Substitutions in a minibinder against a bacterial ChrR cupin-like protein

The starting design was a helical minibinder of 63 residues, and the modelling could not place it on its target with any confidence. The target was a bacterial ChrR cupin-like domain-containing protein, possibly represented here by a single domain. All structures and outcomes below were computed, so each verdict reflects a predicted interface and none rests on a measured affinity.

Target sequence: MTKPHKEFISLDMNEGWASPPGYPSSIQQKILASDIDEERKTGSRTRLLRFDPGAFTTAPFVHDHWEEVYLVSGDLTVGNDENGNGGEAFGAPTYACRPPAVYHGPFKSNEGCVLYEIHYYEDSVSKP

Starting binder sequence: RVLTPEERAILAQAEAYVKAGDLDAAGRYVYDHIADGDDRQAVIRVLYRRNRPLLERMYRENR

The predicted pose of the binder on its target:
């Protein structure tokens, strides 16, 4: 299935949130558009990722797609330990571009934050 | 969570890449050898706990 055409739309920020696999309930995503297939390594995903105040993860992530991230609002700390301590803090606006297989995280937000993220597989795609 | 013998072998090889300074190889190795996301995160958690300063250095070097 391909991504639907969505002309300018208002987002309901109170709806459509769910925690991605491997994330605590204090960190949730809202999918804006997606046709990603991680098993076939095709397509792309555009999402918002939201941290509640004080939310943190305890281990880095790695995945086989590109990821571009824009910190829309709030703060984000990178490199905290498994107890949420330490790391280097960033405020909005901040940007990251990650090639496949690059470790990233762990992450924490003290005040809460919203990230705009684009995930995509780069190569020529065989149709599913 | 207790790592299986296979996961411990994968961790050992990934740590060898980290100690050689080849963090991209370490990441690709874990990804290529463990397909299940939860299992992969279990190994990555141990790798990070043991090698945090090296991973933090990679973050600074790619800023």
């Amino acid at each position: 299935m391909t991504k639907p055409h969505k002309e300018f739309i208002s987002l309901d920020m109170n709806e459509g949130w769910a925690s991605p696999p491997g994330y605590p309930s204090s960190i949730q995503q809202k999918i804006l558009a997606s046709d990603i297939d991680e098993e076939r390594k095709t397509g792309s995903r555009t999402r918002l990722l939201r941290f509640d105040p004080g939310a943190f993860t305890t281990a880095p992530f790695v995945h086989d797609h590109w990821e571009e991230v824009y910190l829309v609002s709030g703060d984000l700390t990178v490199g905290n330990d498994e107890n949420g301590n330490g790391g280097e803090a960033f405020g909005a606006p901040t940007y990251a571009c990650r090639p496949p297989a690059v470790y990233h995280g762990p992450f924490k937000s003290n005040e809460g934050c919203v990230l705009y993220e684009i995930h995509y597989y780069e190569d020529s795609v065989s149709k599913p | 969570r207790v790592l299986t013998p296979e996961e411990r072998a994968i961790l050992a090889q990934a740590e060898a890449y980290v100690k050689a300074g080849d963090l991209d190889a370490a990441g690709r190795y874990v990804y290529d050898h463990i397909a299940d996301g939860d299992d992969r995160q279990a190994v990555i958690r141990v790798l990070y706990r043991r090698n945090r300063p090296l991973l933090e250095r990679m973050y600074r070097e790619n800023r």

Each trial made one substitution in the binder and was compared with the parent sequence, meaning the best design up to that point. Target residues are identified as such, and all others belong to the binder.

Trial 1, A26F, was predicted to weaken binding. Neither the alanine nor the phenylalanine version settled into a reliable pose, so no contacts could explain why a large ring at this position in helix 2 fared worse. Ala26 was retained.

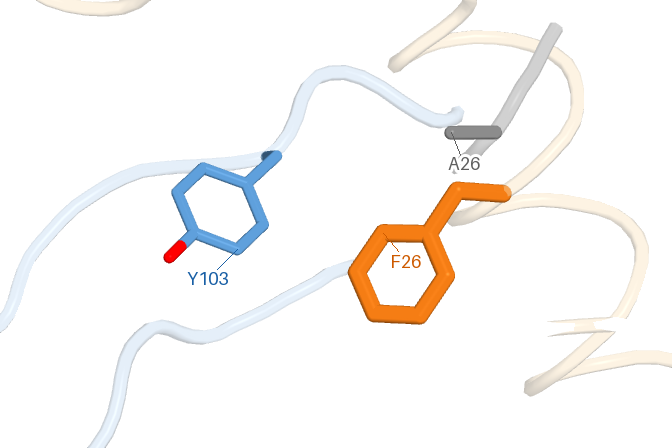
A26F near target Tyr103, with the old side chain in gray, the new one in orange and the target in blue. In every panel, a dashed line is a polar contact in that particular model; the description keeps to bonds found in a majority of the models.

Trial 2, D24R, was predicted to strengthen binding. The binder now took up a defined position, with Arg24 in helix 2 lying against target loop residues Pro99 and Val102 and hydrogen bonding to the backbone of target Pro100. Arginine has a long aliphatic stem and a tip that donates hydrogen bonds, which may have suited this loop better than the short carboxylate side chain of aspartate. This variant became the parent sequence.

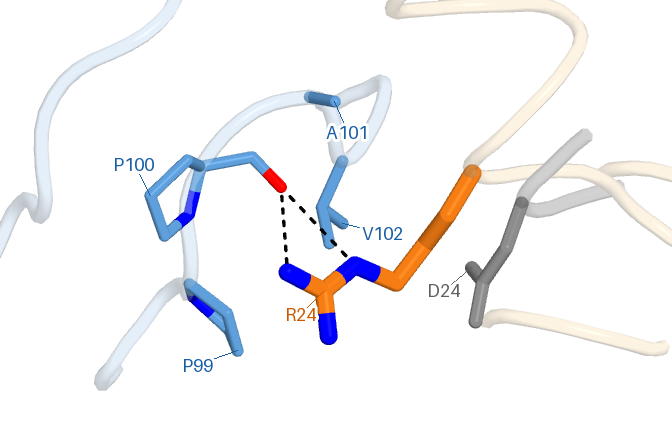
D24R with target Pro99, Pro100, Ala101 and Val102.

In trial 3, Y48F left predicted binding about the same. Tyr48, in helix 3, had rested against target Pro60 and Pro106 and hydrogen bonded to the backbone of target Gly79 and Asn80. Phenylalanine, lacking the hydroxyl, gave up those bonds and lay against target Pro60 and Tyr103. Elsewhere, Leu47 and Leu55 lost contact with target Tyr103, while new hydrogen bonds joined the Gly27 backbone to target Tyr103, Tyr31 to target Glu38, and Asp38 to the backbone of target Gly22. Gains and losses may have cancelled, and Tyr48 stayed.

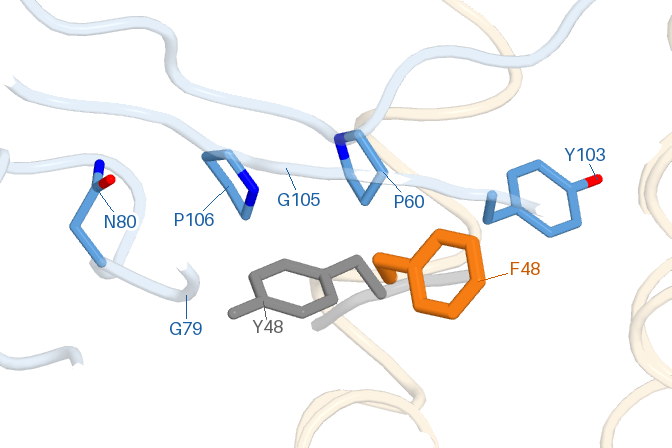
Y48F with target Pro60, Gly79, Asn80, Tyr103, Gly105 and Pro106.

With Y59V in trial 4, the modelled interaction got far weaker. Tyr59, in helix 3, had fitted against target Val78, His104 and Gly105 and formed a hydrogen bond to the backbone of that glycine. With valine, the binder could no longer be placed reliably. The short, branched side chain probably lacked the reach to replace the ring, and it offered no hydrogen bond. The substitution was dropped.

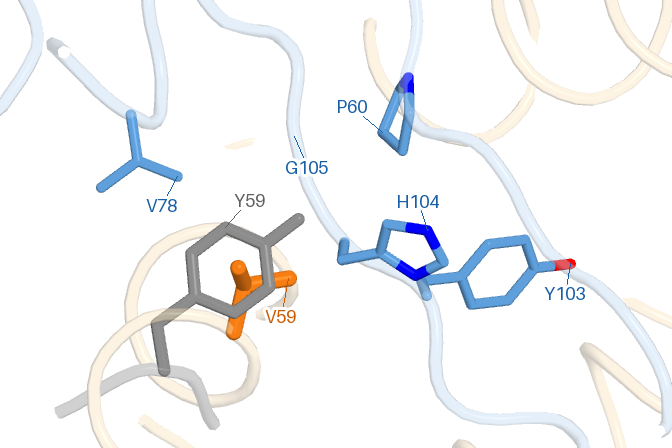
Y59V, laid onto the parent's pose, with target Pro60, Val78, Tyr103, His104 and Gly105.

Trial 5, Y59E, also came out far behind in the prediction. The tyrosine's contacts with target Val78, His104 and Gly105 again gave way to an uncertain placement. Glutamate is longer than valine, but it would bring a charge to a partly nonpolar site without supplying a ring or a hydrogen bond donor, a plausible reason for the result. The parent sequence kept Tyr59.

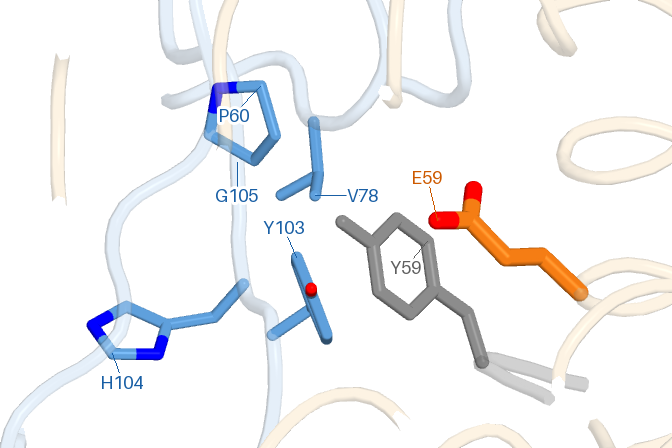
Y59E with target Pro60, Val78, Tyr103, His104 and Gly105.

The Y31L variant of trial 6 was predicted to bind far better. Tyr31, in helix 2, had lain along target Val62, His63 and Asp64 and hydrogen bonded to the aspartate. Leucine kept those neighbours without the hydrogen bond and also reached target Ala101. Meanwhile Arg28 formed a salt bridge with target Asp64, and Leu23 came against target Tyr103 as Leu55 left it. The smaller side chain may have seated the helix more snugly and freed the aspartate for a charged partner. Y31L was carried forward.

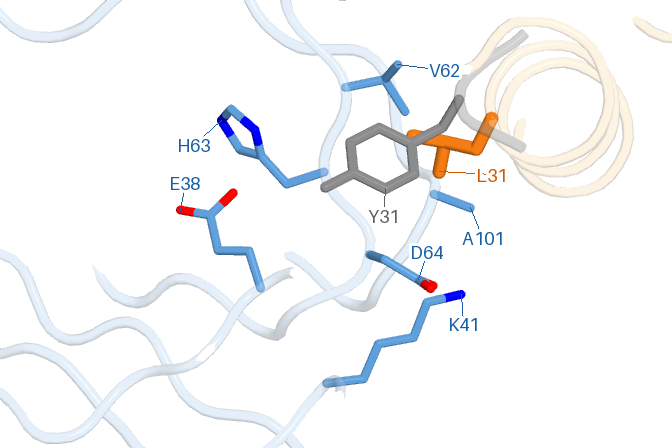
Y31L with target Glu38, Lys41, Val62, His63, Asp64 and Ala101.

Trial 7, E7L, made no appreciable difference to the prediction. Neither glutamate nor leucine at this position in helix 1 kept up a contact with the target, which probably explains why removing the charge mattered so little. The substitution was not kept.

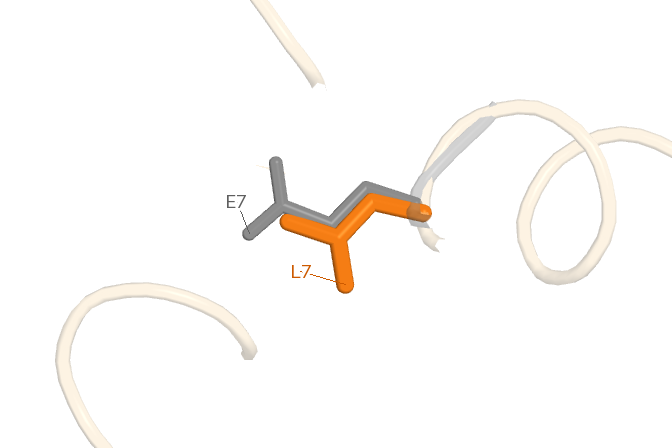
E7L, with no target residue close enough to be drawn.

In trial 8, Y59N was predicted to be damaging. Asparagine only grazed target Tyr103, whereas tyrosine had engaged target Val78, His104 and Gly105 and made its backbone hydrogen bond. An amide can donate a hydrogen bond, but this one was apparently too short to use the same site. Together with the valine and glutamate results, this suggested a need for tyrosine's length and broad ring, and Tyr59 remained.

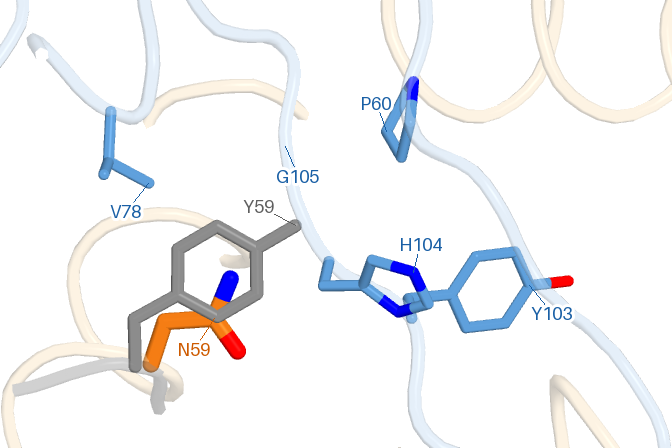
Y59N with target Pro60, Val78, Tyr103, His104 and Gly105.

A26S, in trial 9, made the modelled interaction much stronger. Ala26 had hydrogen bonded to target Tyr103 through its backbone. Serine preserved that bond, added another from its side chain and nestled against the same tyrosine. A small polar group seemed to suit this spot, where phenylalanine may have been too bulky, although that had been tried in a different parent. A26S joined the parent sequence.

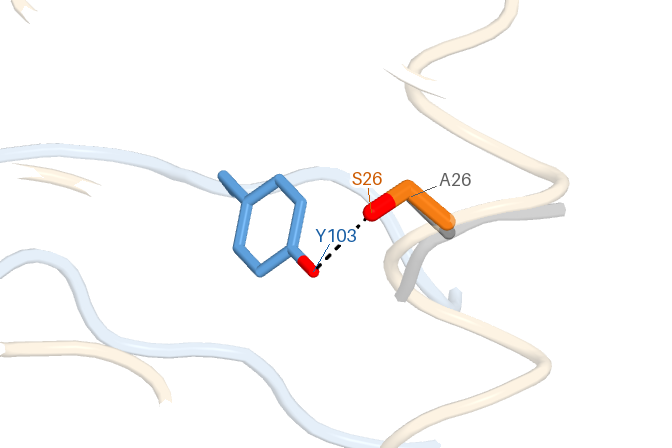
A26S with target Tyr103.

Trial 10, R60H, was predicted to be tolerated, without benefit. Arg60 in helix 3 had made only glancing contact with target Glu88, and histidine did the same. With no established salt bridge at this position, there was presumably little to lose. Arg60 was left in place.

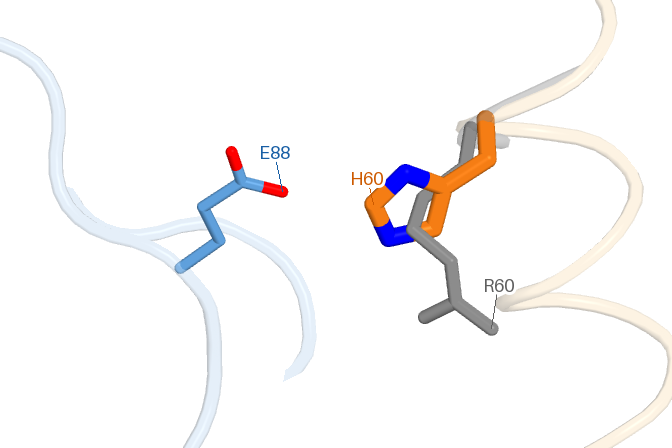
R60H with target Glu88.

Y48W, in trial 11, came out level with the parent sequence in the prediction. Tryptophan stayed against target Pro60 but lost tyrosine's contact with target Pro106 and its bonds to the backbone of target Gly79 and Asn80. New hydrogen bonds ran from the Gly27 backbone to target Tyr103 and from Arg52 to the backbone of target Asn80, while Leu23 parted from target Tyr103. As with phenylalanine, adjustments elsewhere may have compensated for the change of ring. Tyr48 was retained.

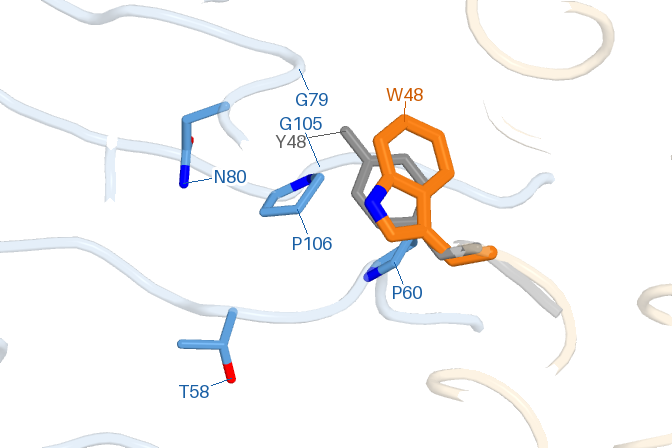
Y48W with target Thr58, Pro60, Gly79, Asn80, Gly105 and Pro106.

In trial 12, L23F was predicted to be advantageous. Leu23 in helix 2 had rested against target Tyr103, yet phenylalanine only brushed target Ala101 and Tyr103, so the contacts did not explain the gain. An effect on the binder's own packing was possible but not shown. Phe23 was carried forward.

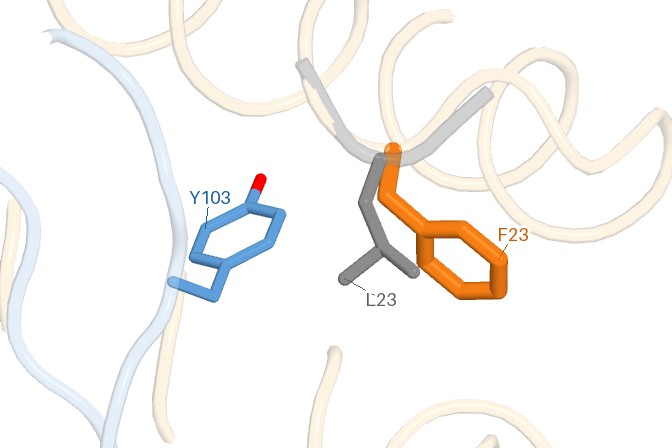
L23F with target Tyr103.

The R28P variant of trial 13 was predicted to bind worse. Arg28 had touched target Ala101 and formed a salt bridge with target Asp64, although it also lay near the like charge of target Lys41. Proline kept only the alanine contact, and Arg24 came away from target Pro99. Losing the salt bridge probably outweighed any relief of repulsion, and proline, which lacks a backbone amide hydrogen, may also have disturbed helix 2. Arg28 stayed.

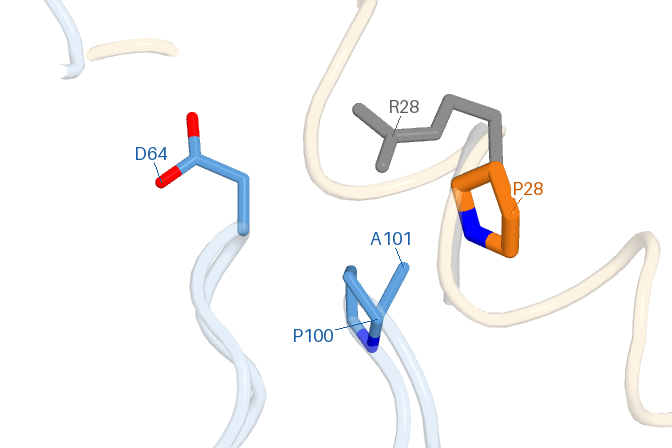
R28P with target Asp64, Pro100 and Ala101.

Trial 14, E56L, was neutral in the prediction. Glu56 in helix 3 had scarcely reached target Gly79. Leucine made fuller contact there, but Arg45 lost its hydrogen bond to target Thr58, perhaps offsetting the added packing. The parent sequence was unchanged.

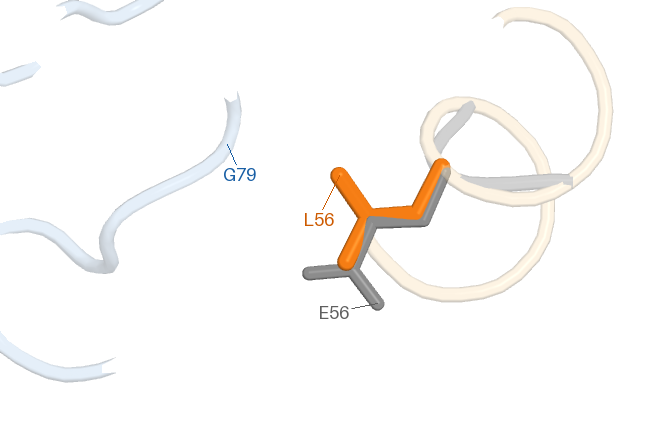
E56L with target Gly79.

With R24E in trial 15, the modelled interaction held about steady. In this parent, Arg24 lay across target Pro99, Ala101 and Val102, whereas glutamate merely skimmed target Pro100 and Ala101. Tolerance of a reversed charge argued against positive charge as the explanation for trial 2. Aspartate may have been particularly unsuitable, or the substitutions adopted since may have made the position less important. Arg24 was kept.

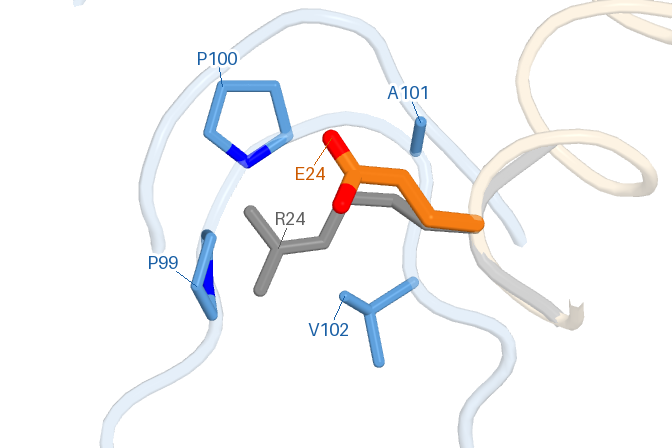
R24E with target Pro99, Pro100, Ala101 and Val102.

Trial 16, R24Y, was likewise predicted to be tolerated, with no gain. Tyrosine exchanged arginine's packing against target Pro99, Ala101 and Val102 for light contact with target Pro100 and Ala101. Basic, acidic and aromatic side chains thus fared alike in this parent, suggesting that the rest of the interface could maintain the pose. The substitution was not adopted.

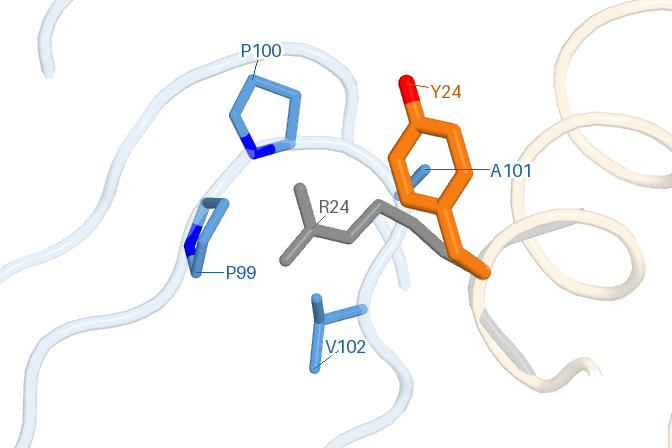
R24Y with target Pro99, Pro100, Ala101 and Val102.

In trial 17, L55F was predicted neither to strengthen nor to weaken binding appreciably. Leu55 in helix 3 sat against target Tyr103 in this parent. Phenylalanine held that contact and extended to target Pro60, but Ile44 lost touch with target Val62. The larger ring seemed to redistribute the packing without improving it, and Leu55 remained.

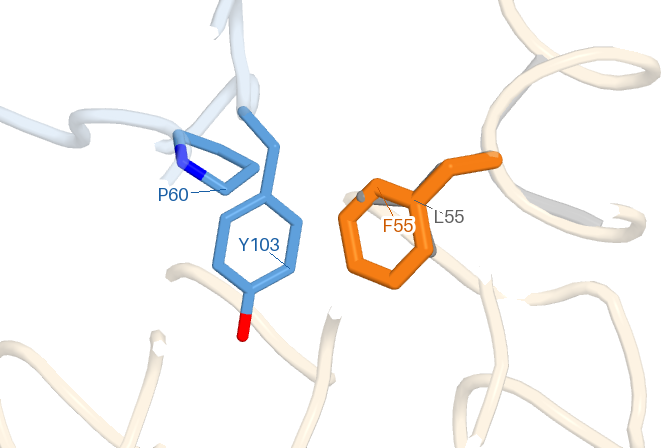
L55F with target Pro60 and Tyr103.

The best design overall was the variant from trial 12, which carried L23F, D24R, A26S and Y31L. It was predicted to bind far better than the starting design, and its interface was modelled with confidence.

Final binder sequence: RVLTPEERAILAQAEAYVKAGDFRASGRYVLDHIADGDDRQAVIRVLYRRNRPLLERMYRENR

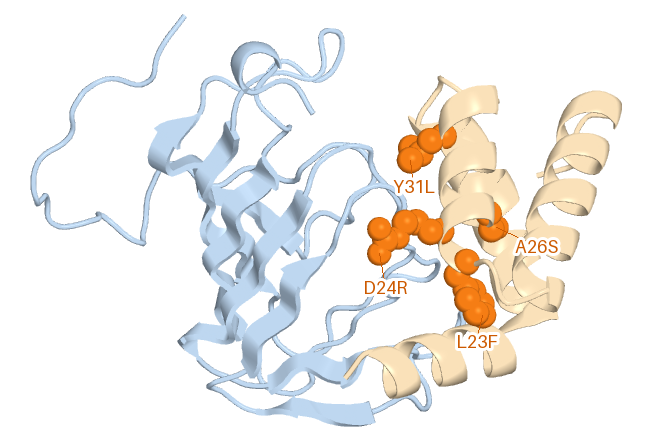
The whole final complex, with the target in pale blue, the binder in pale orange and the side chains that differ from the start as orange spheres.

Taken together, the predictions favored a binder that laid helices 2 and 3 across a surface made mostly of target loops. On helix 2, the largest gains came from a small hydroxyl-bearing side chain at position 26, bonded to target Tyr103, and a medium-sized aliphatic one at position 31, against target Val62, His63, Asp64 and Ala101. Arginine at position 28 supplied a salt bridge to target Asp64. Phenylalanine was preferred to leucine at position 23 for reasons the contacts left unclear. At position 24, arginine did better than aspartate, although glutamate and tyrosine matched it in a later parent.

On helix 3, the predictions clearly favored tyrosine at position 59, with its ring against target Val78, His104 and Gly105 and its hydrogen bond to the target backbone. Position 48 accepted each aromatic side chain tried, always against target Pro60, and position 55 accepted leucine or phenylalanine against target Tyr103. Other contacts in the final model were not tested by substitution. Ile44 and Leu47 added nonpolar packing around target Tyr103, Gln41 and Arg52 bonded to the backbone of target Pro60 and Gly79 respectively, and Arg45 bonded to target Thr58. Salt bridges linked Arg49 to target Glu82 and the terminal Arg63 to target Glu88.

Substitutions at positions 7, 56 and 60, where the original side chains had little or no target contact, brought no predicted benefit. The choices that the predictions disfavored were a bulky ring at position 26, aspartate at 24, proline at 28, tyrosine in place of leucine at 31 and, most of all, a smaller nonaromatic side chain in place of Tyr59.